# Mutating a nanobody against a clan AA aspartic protease

The starting design is a 119-residue nanobody that meets its target, a clan AA aspartic protease, with both its framework and its binding loops. Every structure and outcome here comes from a prediction model, so the effects on binding are plausible estimates rather than measurements.

Target sequence: MASPTTVVTPVYPYLEVEFTIGAFRSPTVLAYIDTGFDGYLIVPAAQTAILGPPQFSAPWELGDGSVVQAQEYRGSVYVSGLAVTIPARITLLGDEYLLGRGIVDRLRVTFDHGQRLLVEP

Starting nanobody: EVQLLESGGGLVQPGGSLRLSCAASGRVDDSWNVAWFRQAPGKERELVSEIKSSGKIVYADSVKGRFTISRDNSKNTLYLQMNSLKPEDTAVYYCNAERIGDVEIDDYWGQGTLVTVSS

Folding the sequences together gives this model.
Amino acid sequence: MASPTTVVTPVYPYLEVEFTIGAFRSPTVLAYIDTGFDGYLIVPAAQTAILGPPQFSAPWELGDGSVVQAQEYRGSVYVSGLAVTIPARITLLGDEYLLGRGIVDRLRVTFDHGQRLLVEP
Amino acid sequence: EVQLLESGGGLVQPGGSLRLSCAASGRVDDSWNVAWFRQAPGKERELVSEIKSSGKIVYADSVKGRFTISRDNSKNTLYLQMNSLKPEDTAVYYCNAERIGDVEIDDYWGQGTLVTVSS
Repeated sequence: MASPTTVVTPVYPYLEVEFTIGAFRSPTVLAYIDTGFDGYLIVPAAQTAILGPPQFSAPWELGDGSVVQAQEYRGSVYVSGLAVTIPARITLLGDEYLLGRGIVDRLRVTFDHGQRLLVEP
Repeated sequence: EVQLLESGGGLVQPGGSLRLSCAASGRVDDSWNVAWFRQAPGKERELVSEIKSSGKIVYADSVKGRFTISRDNSKNTLYLQMNSLKPEDTAVYYCNAERIGDVEIDDYWGQGTLVTVSS
């Protein structure tokens, strides 16, 4: 029997996720869905202190066109309520959690009248 | 499984050029991100240049205009042309091939080739 689970997010247009990097497992966080972002998950840079050594650093272009160096990790993203785990590059940048097309395109996401998200595997 | 082997490193004077090659021993096609990284002693590994599976090419600011990444799928080989070399380019250079699939990440690294830029 296929899972009938549809997750309705508590805050539009955010999705509840957990991420894993090596032995580190995050609590549930709210990540803003950004379909203009072609990566996977951005995590606030302040998290560097708890994540251990990065896999590498890489340049990232910000919305204003400036370029910064950001630490990157390989890990996975778990979508709360759906039992879906997606392998991902996780980038430490800025002060917000952002979820990009690398995650979103693996899901069926309905933006419902600016009031809720419906998310299915 | 993929094995990556870098070549072309060596000692070169400032202003000189080198061409690095990375031969892959398995299937690495356009669905893979391929990249050159470098690591100098006491520093973290940094991306030098990447050809993403989308076709987008990324360069570190410190090498833009001097380095050119390219790939030849018929030879299963990734290249890095390094011109106008500076002492700060001294590092071990690593080839990387990465495919982020539906259920797993394939992530392979070469053993590295040393580039020393010294007067």

Residues are numbered sequentially along each chain, not by an antibody scheme. The binder's framework lies along a target strand: Arg45 and Leu47 make backbone hydrogen bonds with the target's Ser57, and Phe37 rests on its Phe56. In CDR3, Glu98 forms salt bridges with the target's Arg74 and Arg89, Asp107 pairs with Arg74, and the loop reaches on to the target's Tyr40, Pro87 and Arg106. Each round mutates the incumbent, the best design so far, and is compared with it.

## Round 1: Asn33 to Met

The binder's Asn33, in CDR1, only grazes the target's Arg89. Changing it to Met ranks worse, and the starting design stays. The variant has no reliable placement on the target, and so faint an original contact does not explain why.

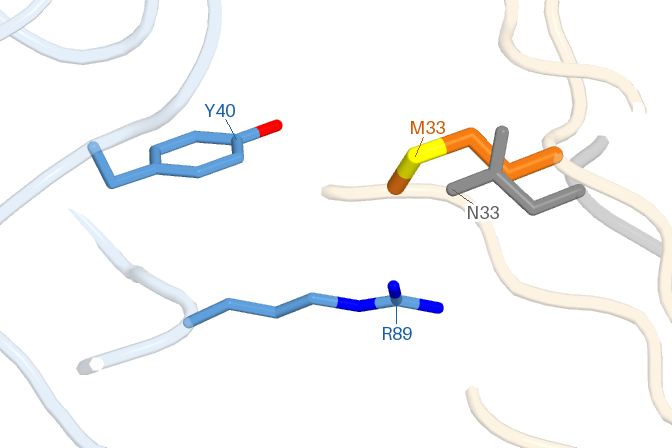
Asn33 to Met near the target's Tyr40 and Arg89, with the old side chain gray, the new one orange and target residues blue. Dashes in these pictures mark polar contacts in a single prediction; only those that persist from model to model count as bonds in the text.

## Round 2: Tyr59 to Gln, Ile100 to Phe

Tyr59, in the binder's CDR2, brushes the target's Pro59. Ile100, in CDR3, packs against the target's Tyr40, Pro87 and Arg89, with a backbone hydrogen bond to Arg106. The pair brings a predicted gain and becomes the incumbent.

Gln59 stays peripheral, while Phe100 settles on Tyr40. The binder's Arg45 gains packing on the target's Phe56 and Asp107 a hydrogen bond to Gln55, although the salt bridges from Glu50 to Arg89 and Glu98 to Arg74 disappear. Contact between aromatic rings may help, but this round cannot separate the mutations.

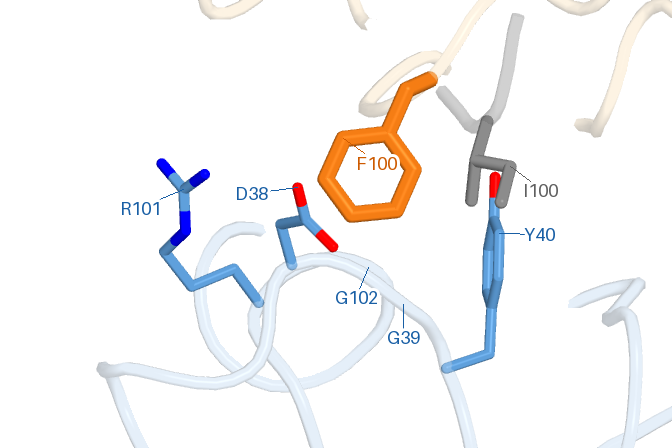
Ile100 to Phe among the target's Asp38, Gly39, Tyr40, Arg101 and Gly102, with the old binder laid onto the new pose.

## Round 3: Val103 to Pro, Asp107 to Trp

The binder's Val103 lightly touches the target's Pro87 and Arg106, while Asp107 forms a salt bridge with Arg74 and a hydrogen bond with Gln55. This combination is predicted to be damaging and is dropped.

Pro103 remains marginal. Trp107 spreads over the target's Phe56, Arg74 and Arg89, and the binder's Arg45 leaves Phe56. The added bulk may not repay the lost charge pair, though proline could also constrain the loop.

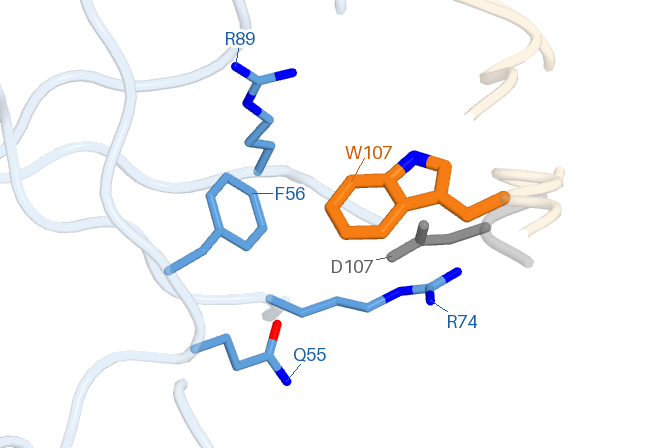
Asp107 to Trp beside the target's Gln55, Phe56, Arg74 and Arg89.

## Round 4: Lys52 to Phe

Lys52, in the binder's CDR2, lies against the target's Asp38. Phe here gives a large predicted loss, with no dependable pose, and Lys stays. A flexible, positive side chain probably suits this acidic neighbor better than a rigid hydrophobic ring.

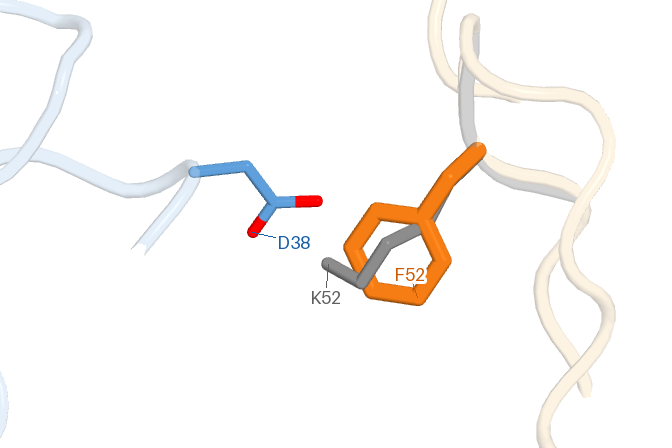
Lys52 to Phe near the target's Asp38, with the variant laid onto the earlier pose.

## Round 5: Asn96 to Val, Gly101 to Ser

Both CDR3 residues sit at the edge of contact, Asn96 by the target's Arg89 and Gly101 by its Arg106. The double mutant ranks far worse and is discarded. It finds no convincing placement. Losing a polar amide or losing glycine's backbone freedom could each be responsible.

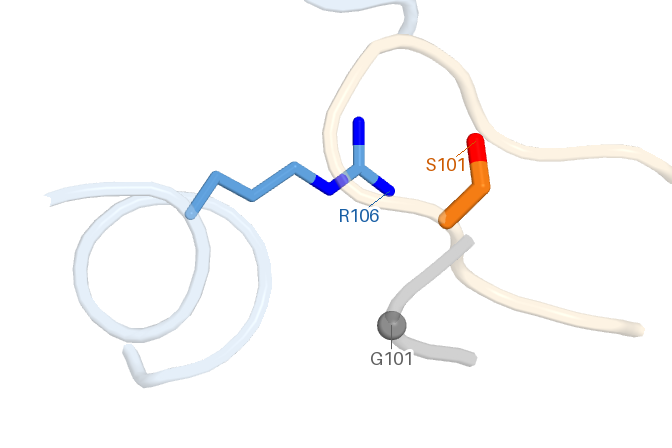
Gly101 to Ser near the target's Arg106, with the variant laid onto the earlier pose.

## Round 6: Gly101 to Ile

The binder's Gly101, which skims the target's Arg106, now changes alone. Ile is predicted to be severely damaging, so Gly remains. The pose again becomes uncertain, suggesting that the loop needs a backbone shape or a close approach that a side chain obstructs.

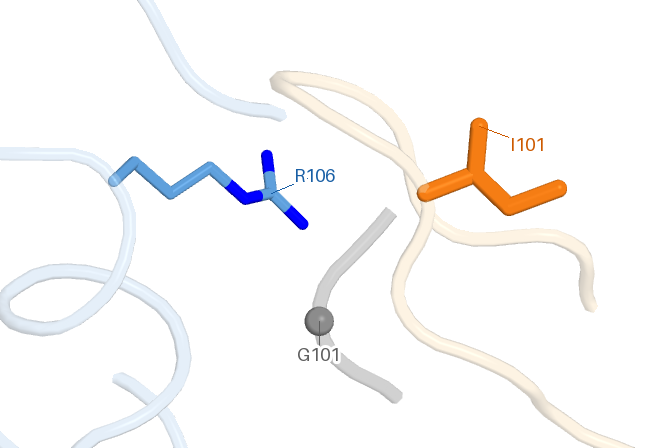
Gly101 to Ile near the target's Arg106, with the variant laid onto the earlier pose.

## Round 7: Phe100 to Ile, Gly101 to Thr

In the incumbent, Phe100 rests on the target's Tyr40 and Gly101 just reaches Arg106. Replacing both produces a large predicted loss, and neither mutation is kept.

Ile100 packs against Tyr40 and Pro87, and both new residues make backbone hydrogen bonds to Arg106. The starting design's salt bridges return, but so does the like-charge approach of the binder's Lys52 to the target's Arg89. This looks like a retreat toward the original arrangement.

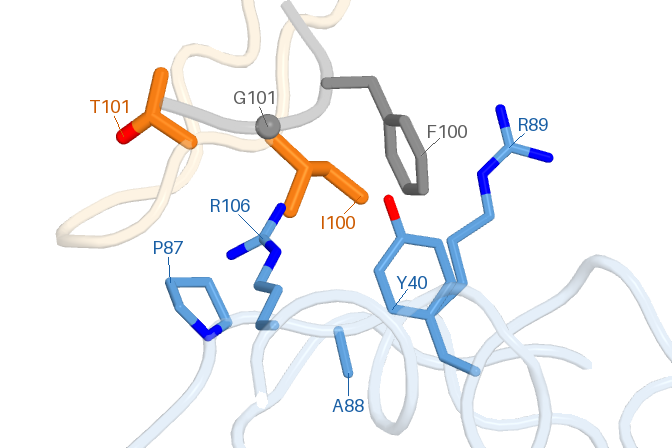
Phe100 to Ile and Gly101 to Thr by the target's Tyr40, Pro87, Arg89 and Arg106, with the old binder laid onto the new pose.

## Round 8: Asp102 to Arg

The binder's Asp102 makes a backbone hydrogen bond to the target's Arg106. Reversing its charge is predicted to be advantageous, and Arg102 joins the incumbent.

The backbone bond persists, while the binder's Glu98 gains a hydrogen bond to the target's Tyr40 and Trp109 packs against Gln55. Charge pairing with Arg106 cannot explain the result, so the benefit may be indirect, through the way CDR3 sits.

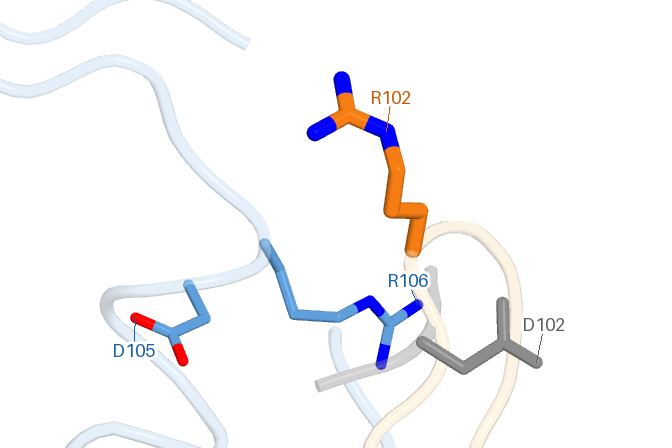
Asp102 to Arg near the target's Asp105 and Arg106, with the old binder laid onto the new pose.

## Round 9: Glu98 to Lys, Asp107 to Ser

The binder's Glu98 hydrogen-bonds to the target's Tyr40 and pairs with Arg89, while Asp107 forms salt bridges with Arg74 and Arg89. With both mutated, the design ranks far worse and is set aside. No trustworthy pose emerges. Removing these acids and adding a positive charge beside the arginines is the likely cause, though each mutation's share is unknown.

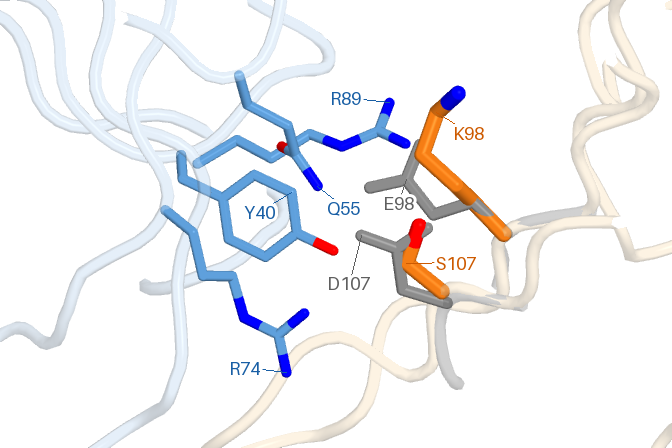
Glu98 to Lys and Asp107 to Ser by the target's Tyr40, Gln55, Arg74 and Arg89, with the variant laid onto the earlier pose.

## Round 10: Glu98 to Ile, Phe100 to Asn

Glu98 links the binder to the target's Tyr40 and Arg89. Phe100 now nestles among the target's Asp38, Gly39, Tyr40, Arg101 and Gly102. The result is a predicted loss, and the incumbent holds.

Ile98 touches Arg89 but cannot pair with its charge. Asn100 hydrogen-bonds to Tyr40 and the backbone of Gly102, yet covers less of the site. These bonds apparently fail to offset the lost salt bridge and ring packing.

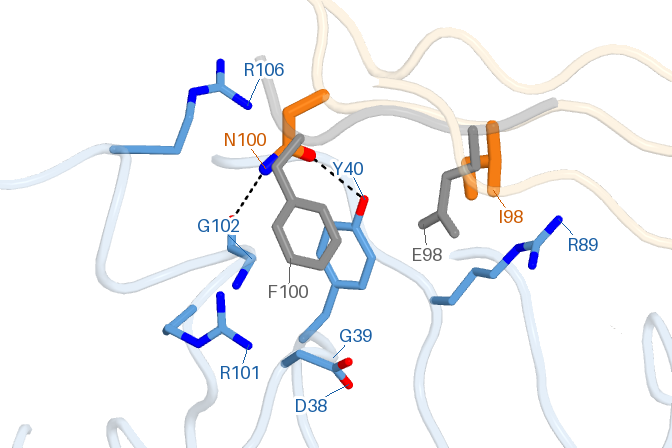
Phe100 to Asn and Glu98 to Ile among the target's Asp38, Tyr40, Arg89, Arg101 and Gly102.

## Round 11: Phe100 to Met, Arg102 to Lys

The binder's Phe100 occupies the site beside the target's Tyr40, and Arg102 bonds through its backbone to Arg106. These conservative swaps are predicted to be strongly damaging and are not retained.

Met100 packs only against Tyr40 and Arg106, and Lys102 scarcely reaches Arg106. The binder's Asn96 also loses a hydrogen bond to the target's Arg89. Keeping hydrophobicity and charge seems insufficient when the shapes change.

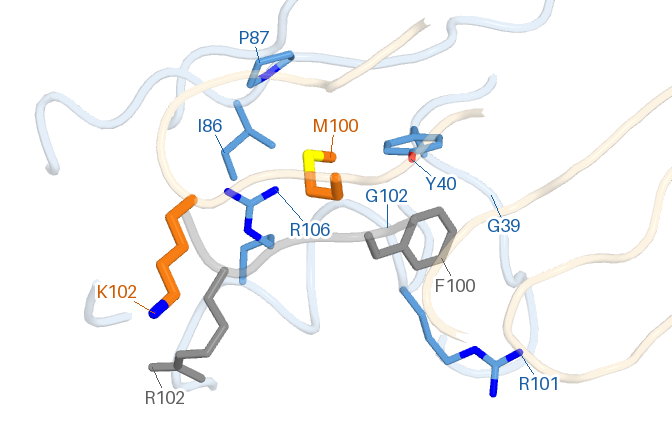
Phe100 to Met and Arg102 to Lys near the target's Tyr40, Arg101, Gly102 and Arg106.

## Round 12: Arg99 to Val, Asp107 to Gln

The binder's Arg99 has only glancing contact with the target's Tyr40, whereas Asp107 pairs with Arg74 and Arg89. A large predicted loss follows, leaving the incumbent unchanged. The variant has no settled pose. Neutralizing Asp107 is a plausible cause, but Arg99 could matter to the loop's shape.

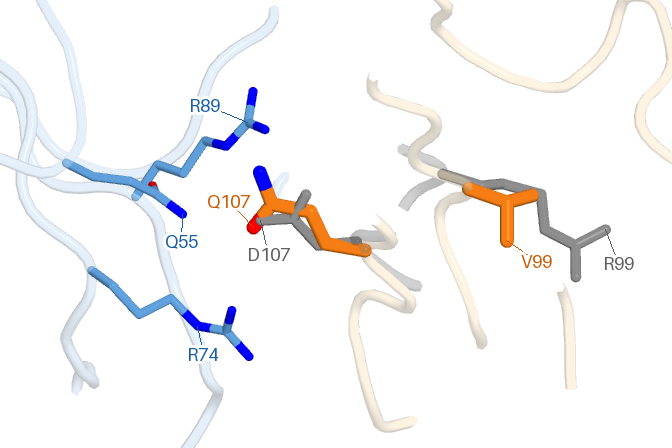
Asp107 to Gln and Arg99 to Val, shown with the target's Gln55, Arg74 and Arg89 and laid onto the earlier pose.

## Round 13: Phe100 to Tyr, Gly101 to Asp

Phe100 sits between the target's Tyr40 loop and the helix bearing Arg101 and Gly102, while the binder's Gly101 makes a backbone hydrogen bond to Arg106. This pair ranks far worse and is dropped. Its placement is uncertain, and since replacing Gly101 can be damaging alone, the round says little about Tyr.

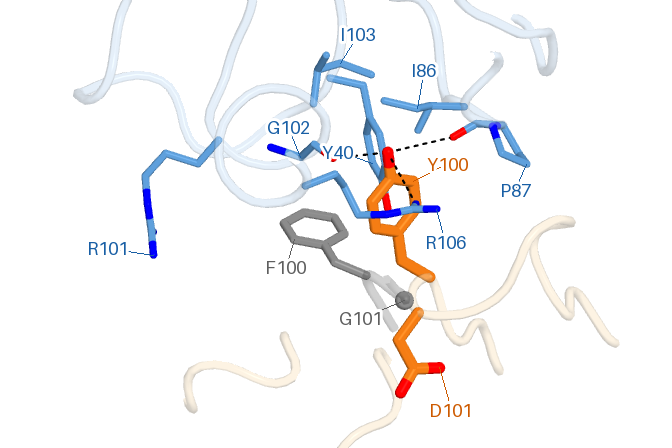
Phe100 to Tyr and Gly101 to Asp near the target's Tyr40, Pro87, Arg101 and Arg106.

## Round 14: Phe100 to Ile

The binder's Phe100, packed against the target's Asp38, Gly39, Tyr40, Arg101 and Gly102, reverts alone to its starting identity. The predicted loss is large, and Phe stays.

Ile100 lies against Tyr40 and Pro87, with a backbone bond to Arg106. The framework also shifts, as Glu44 loses contacts with the target's Ser57 and Gln71 and Trp109 leaves Gln55. This isolates the value of Phe in this incumbent: its flat ring probably fills a space that branched Ile cannot.

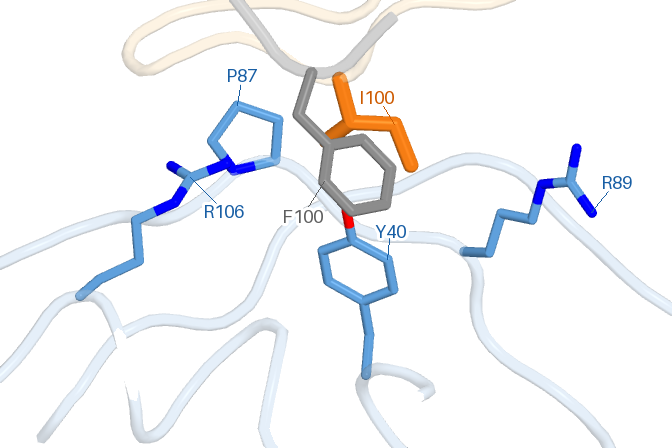
Phe100 to Ile by the target's Tyr40, Pro87, Arg89 and Arg106, with the old binder laid onto the new pose.

## Round 15: Val103 to Ile, Ile105 to Glu

The binder's Val103 makes a backbone hydrogen bond to the target's Arg106, and Ile105 packs against Tyr40 and Pro87. The double mutant ranks better and takes over as the incumbent.

Ile103 now contacts the target's Tyr40, Arg74, Pro87 and Ala88, with a backbone bond to Arg74, while Glu105 has no consistent partner. The binder's Gly101 gains a backbone bond to Tyr40, and Arg102 trades its bond to Arg106 for packing, despite their like charges. The loop seems to rearrange so that Ile103 takes over the patch Ile105 held. Neither mutation can be credited alone.

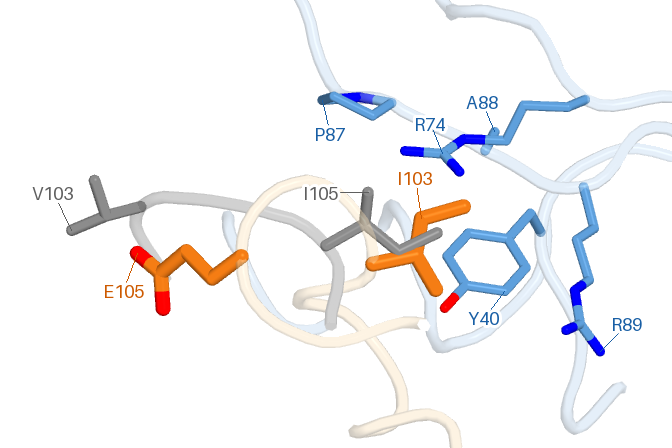
Val103 to Ile and Ile105 to Glu by the target's Tyr40, Arg74, Pro87 and Ala88, with the old binder laid onto the new pose.

## Round 16: Gly101 to Asp

The binder's Gly101 now makes backbone hydrogen bonds to the target's Tyr40 and Arg106. Asp is predicted to be highly damaging and is rejected.

Asp101 keeps only the bond to Arg106, while the binder's Arg102 comes off Arg106 and Ile103 off Tyr40. Even an acid near an arginine does not help, which again suggests that the loop depends on glycine's small size or flexibility.

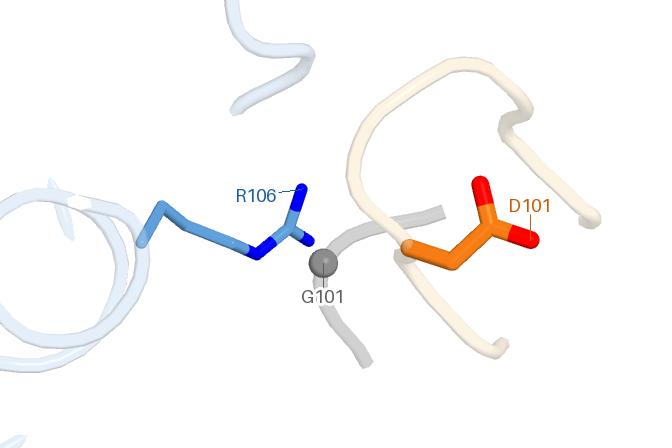
Gly101 to Asp beside the target's Arg106, with the old binder laid onto the new pose.

## Round 17: Ile103 to Leu, Asp107 to Gln

The binder's Ile103 covers the patch around the target's Pro87, and Asp107 pairs with Arg74 and Arg89. Mutating them together ranks far worse, so both stay.

Leu103 leaves the patch and merely brushes Arg106. Gln107 keeps a hydrogen bond to Arg74 but no salt bridge, and framework packing on the target's Phe56 and Ser57 thins. Altered branching and lost charge may both contribute.

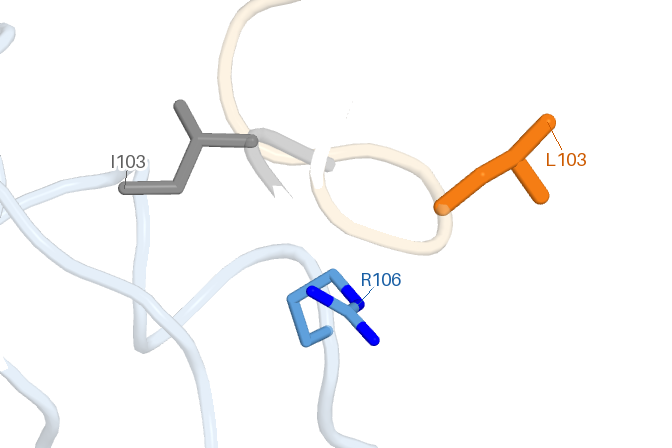
Ile103 to Leu near the target's Arg106, with the old binder laid onto the new pose.

## Round 18: Arg102 to Pro, Ile103 to Asp

The binder's Arg102 leans on the target's Arg106, and Ile103 packs against Tyr40, Arg74, Pro87 and Ala88. The pair gives a large predicted loss and is not kept. No credible pose remains. Proline may distort the loop, and Asp would bring a charge to a partly nonpolar patch.

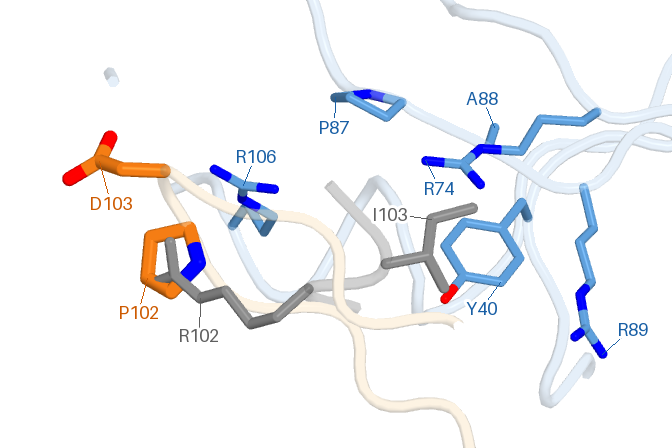
Ile103 to Asp and Arg102 to Pro by the target's Tyr40, Arg74, Pro87 and Arg106, with the variant laid onto the earlier pose.

## The resulting design and what the target wants

The best design comes from round 15 and carries Tyr59 to Gln, Ile100 to Phe, Asp102 to Arg, Val103 to Ile and Ile105 to Glu. It ranks far better than the start, with a confidently predicted interface.

Final nanobody: EVQLLESGGGLVQPGGSLRLSCAASGRVDDSWNVAWFRQAPGKERELVSEIKSSGKIVQADSVKGRFTISRDNSKNTLYLQMNSLKPEDTAVYYCNAERFGRIEEDDYWGQGTLVTVSS

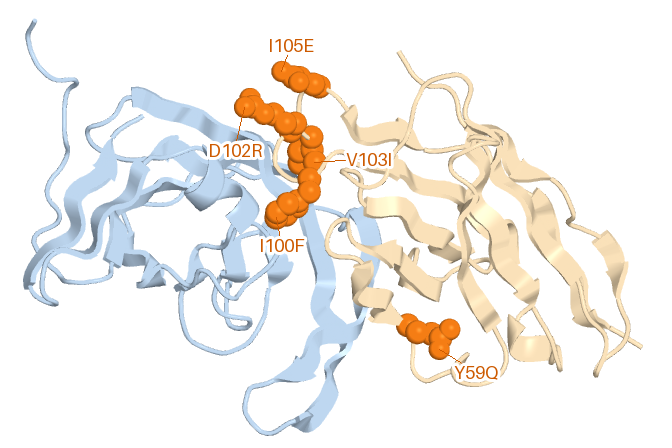
The whole final complex, with the target pale blue, the binder pale orange and side chains that differ from the start as orange spheres.

The predictions favor a binder with Phe100 between the target's Tyr40 loop and the helix at Arg101 and Gly102, followed by Gly101, whose backbone bonds to Tyr40 and Arg106. Single mutations support both choices, as well as Lys over Phe at 52, beside the target's Asp38, and Arg over Asp at 102.

Paired mutations point, less firmly, to Ile103 on the Pro87 patch alongside a polar residue at 105, and to acids at 98 and 107 facing the target's Arg89 and Arg74. In the final model, the binder's Glu104 also pairs with Arg106 and Asn96 bonds to Arg89. The framework's Phe37, Glu44, Arg45, Leu47 and Trp109 hold the target strand from Gln55 to Pro59, though none is tested by mutation.

The predictions argue against any of the tested side chains at 101, a smaller residue at 100, and removing the acids that face the arginines. They also caution against assuming that a lightly touching residue, such as the binder's Asn33, is free to change.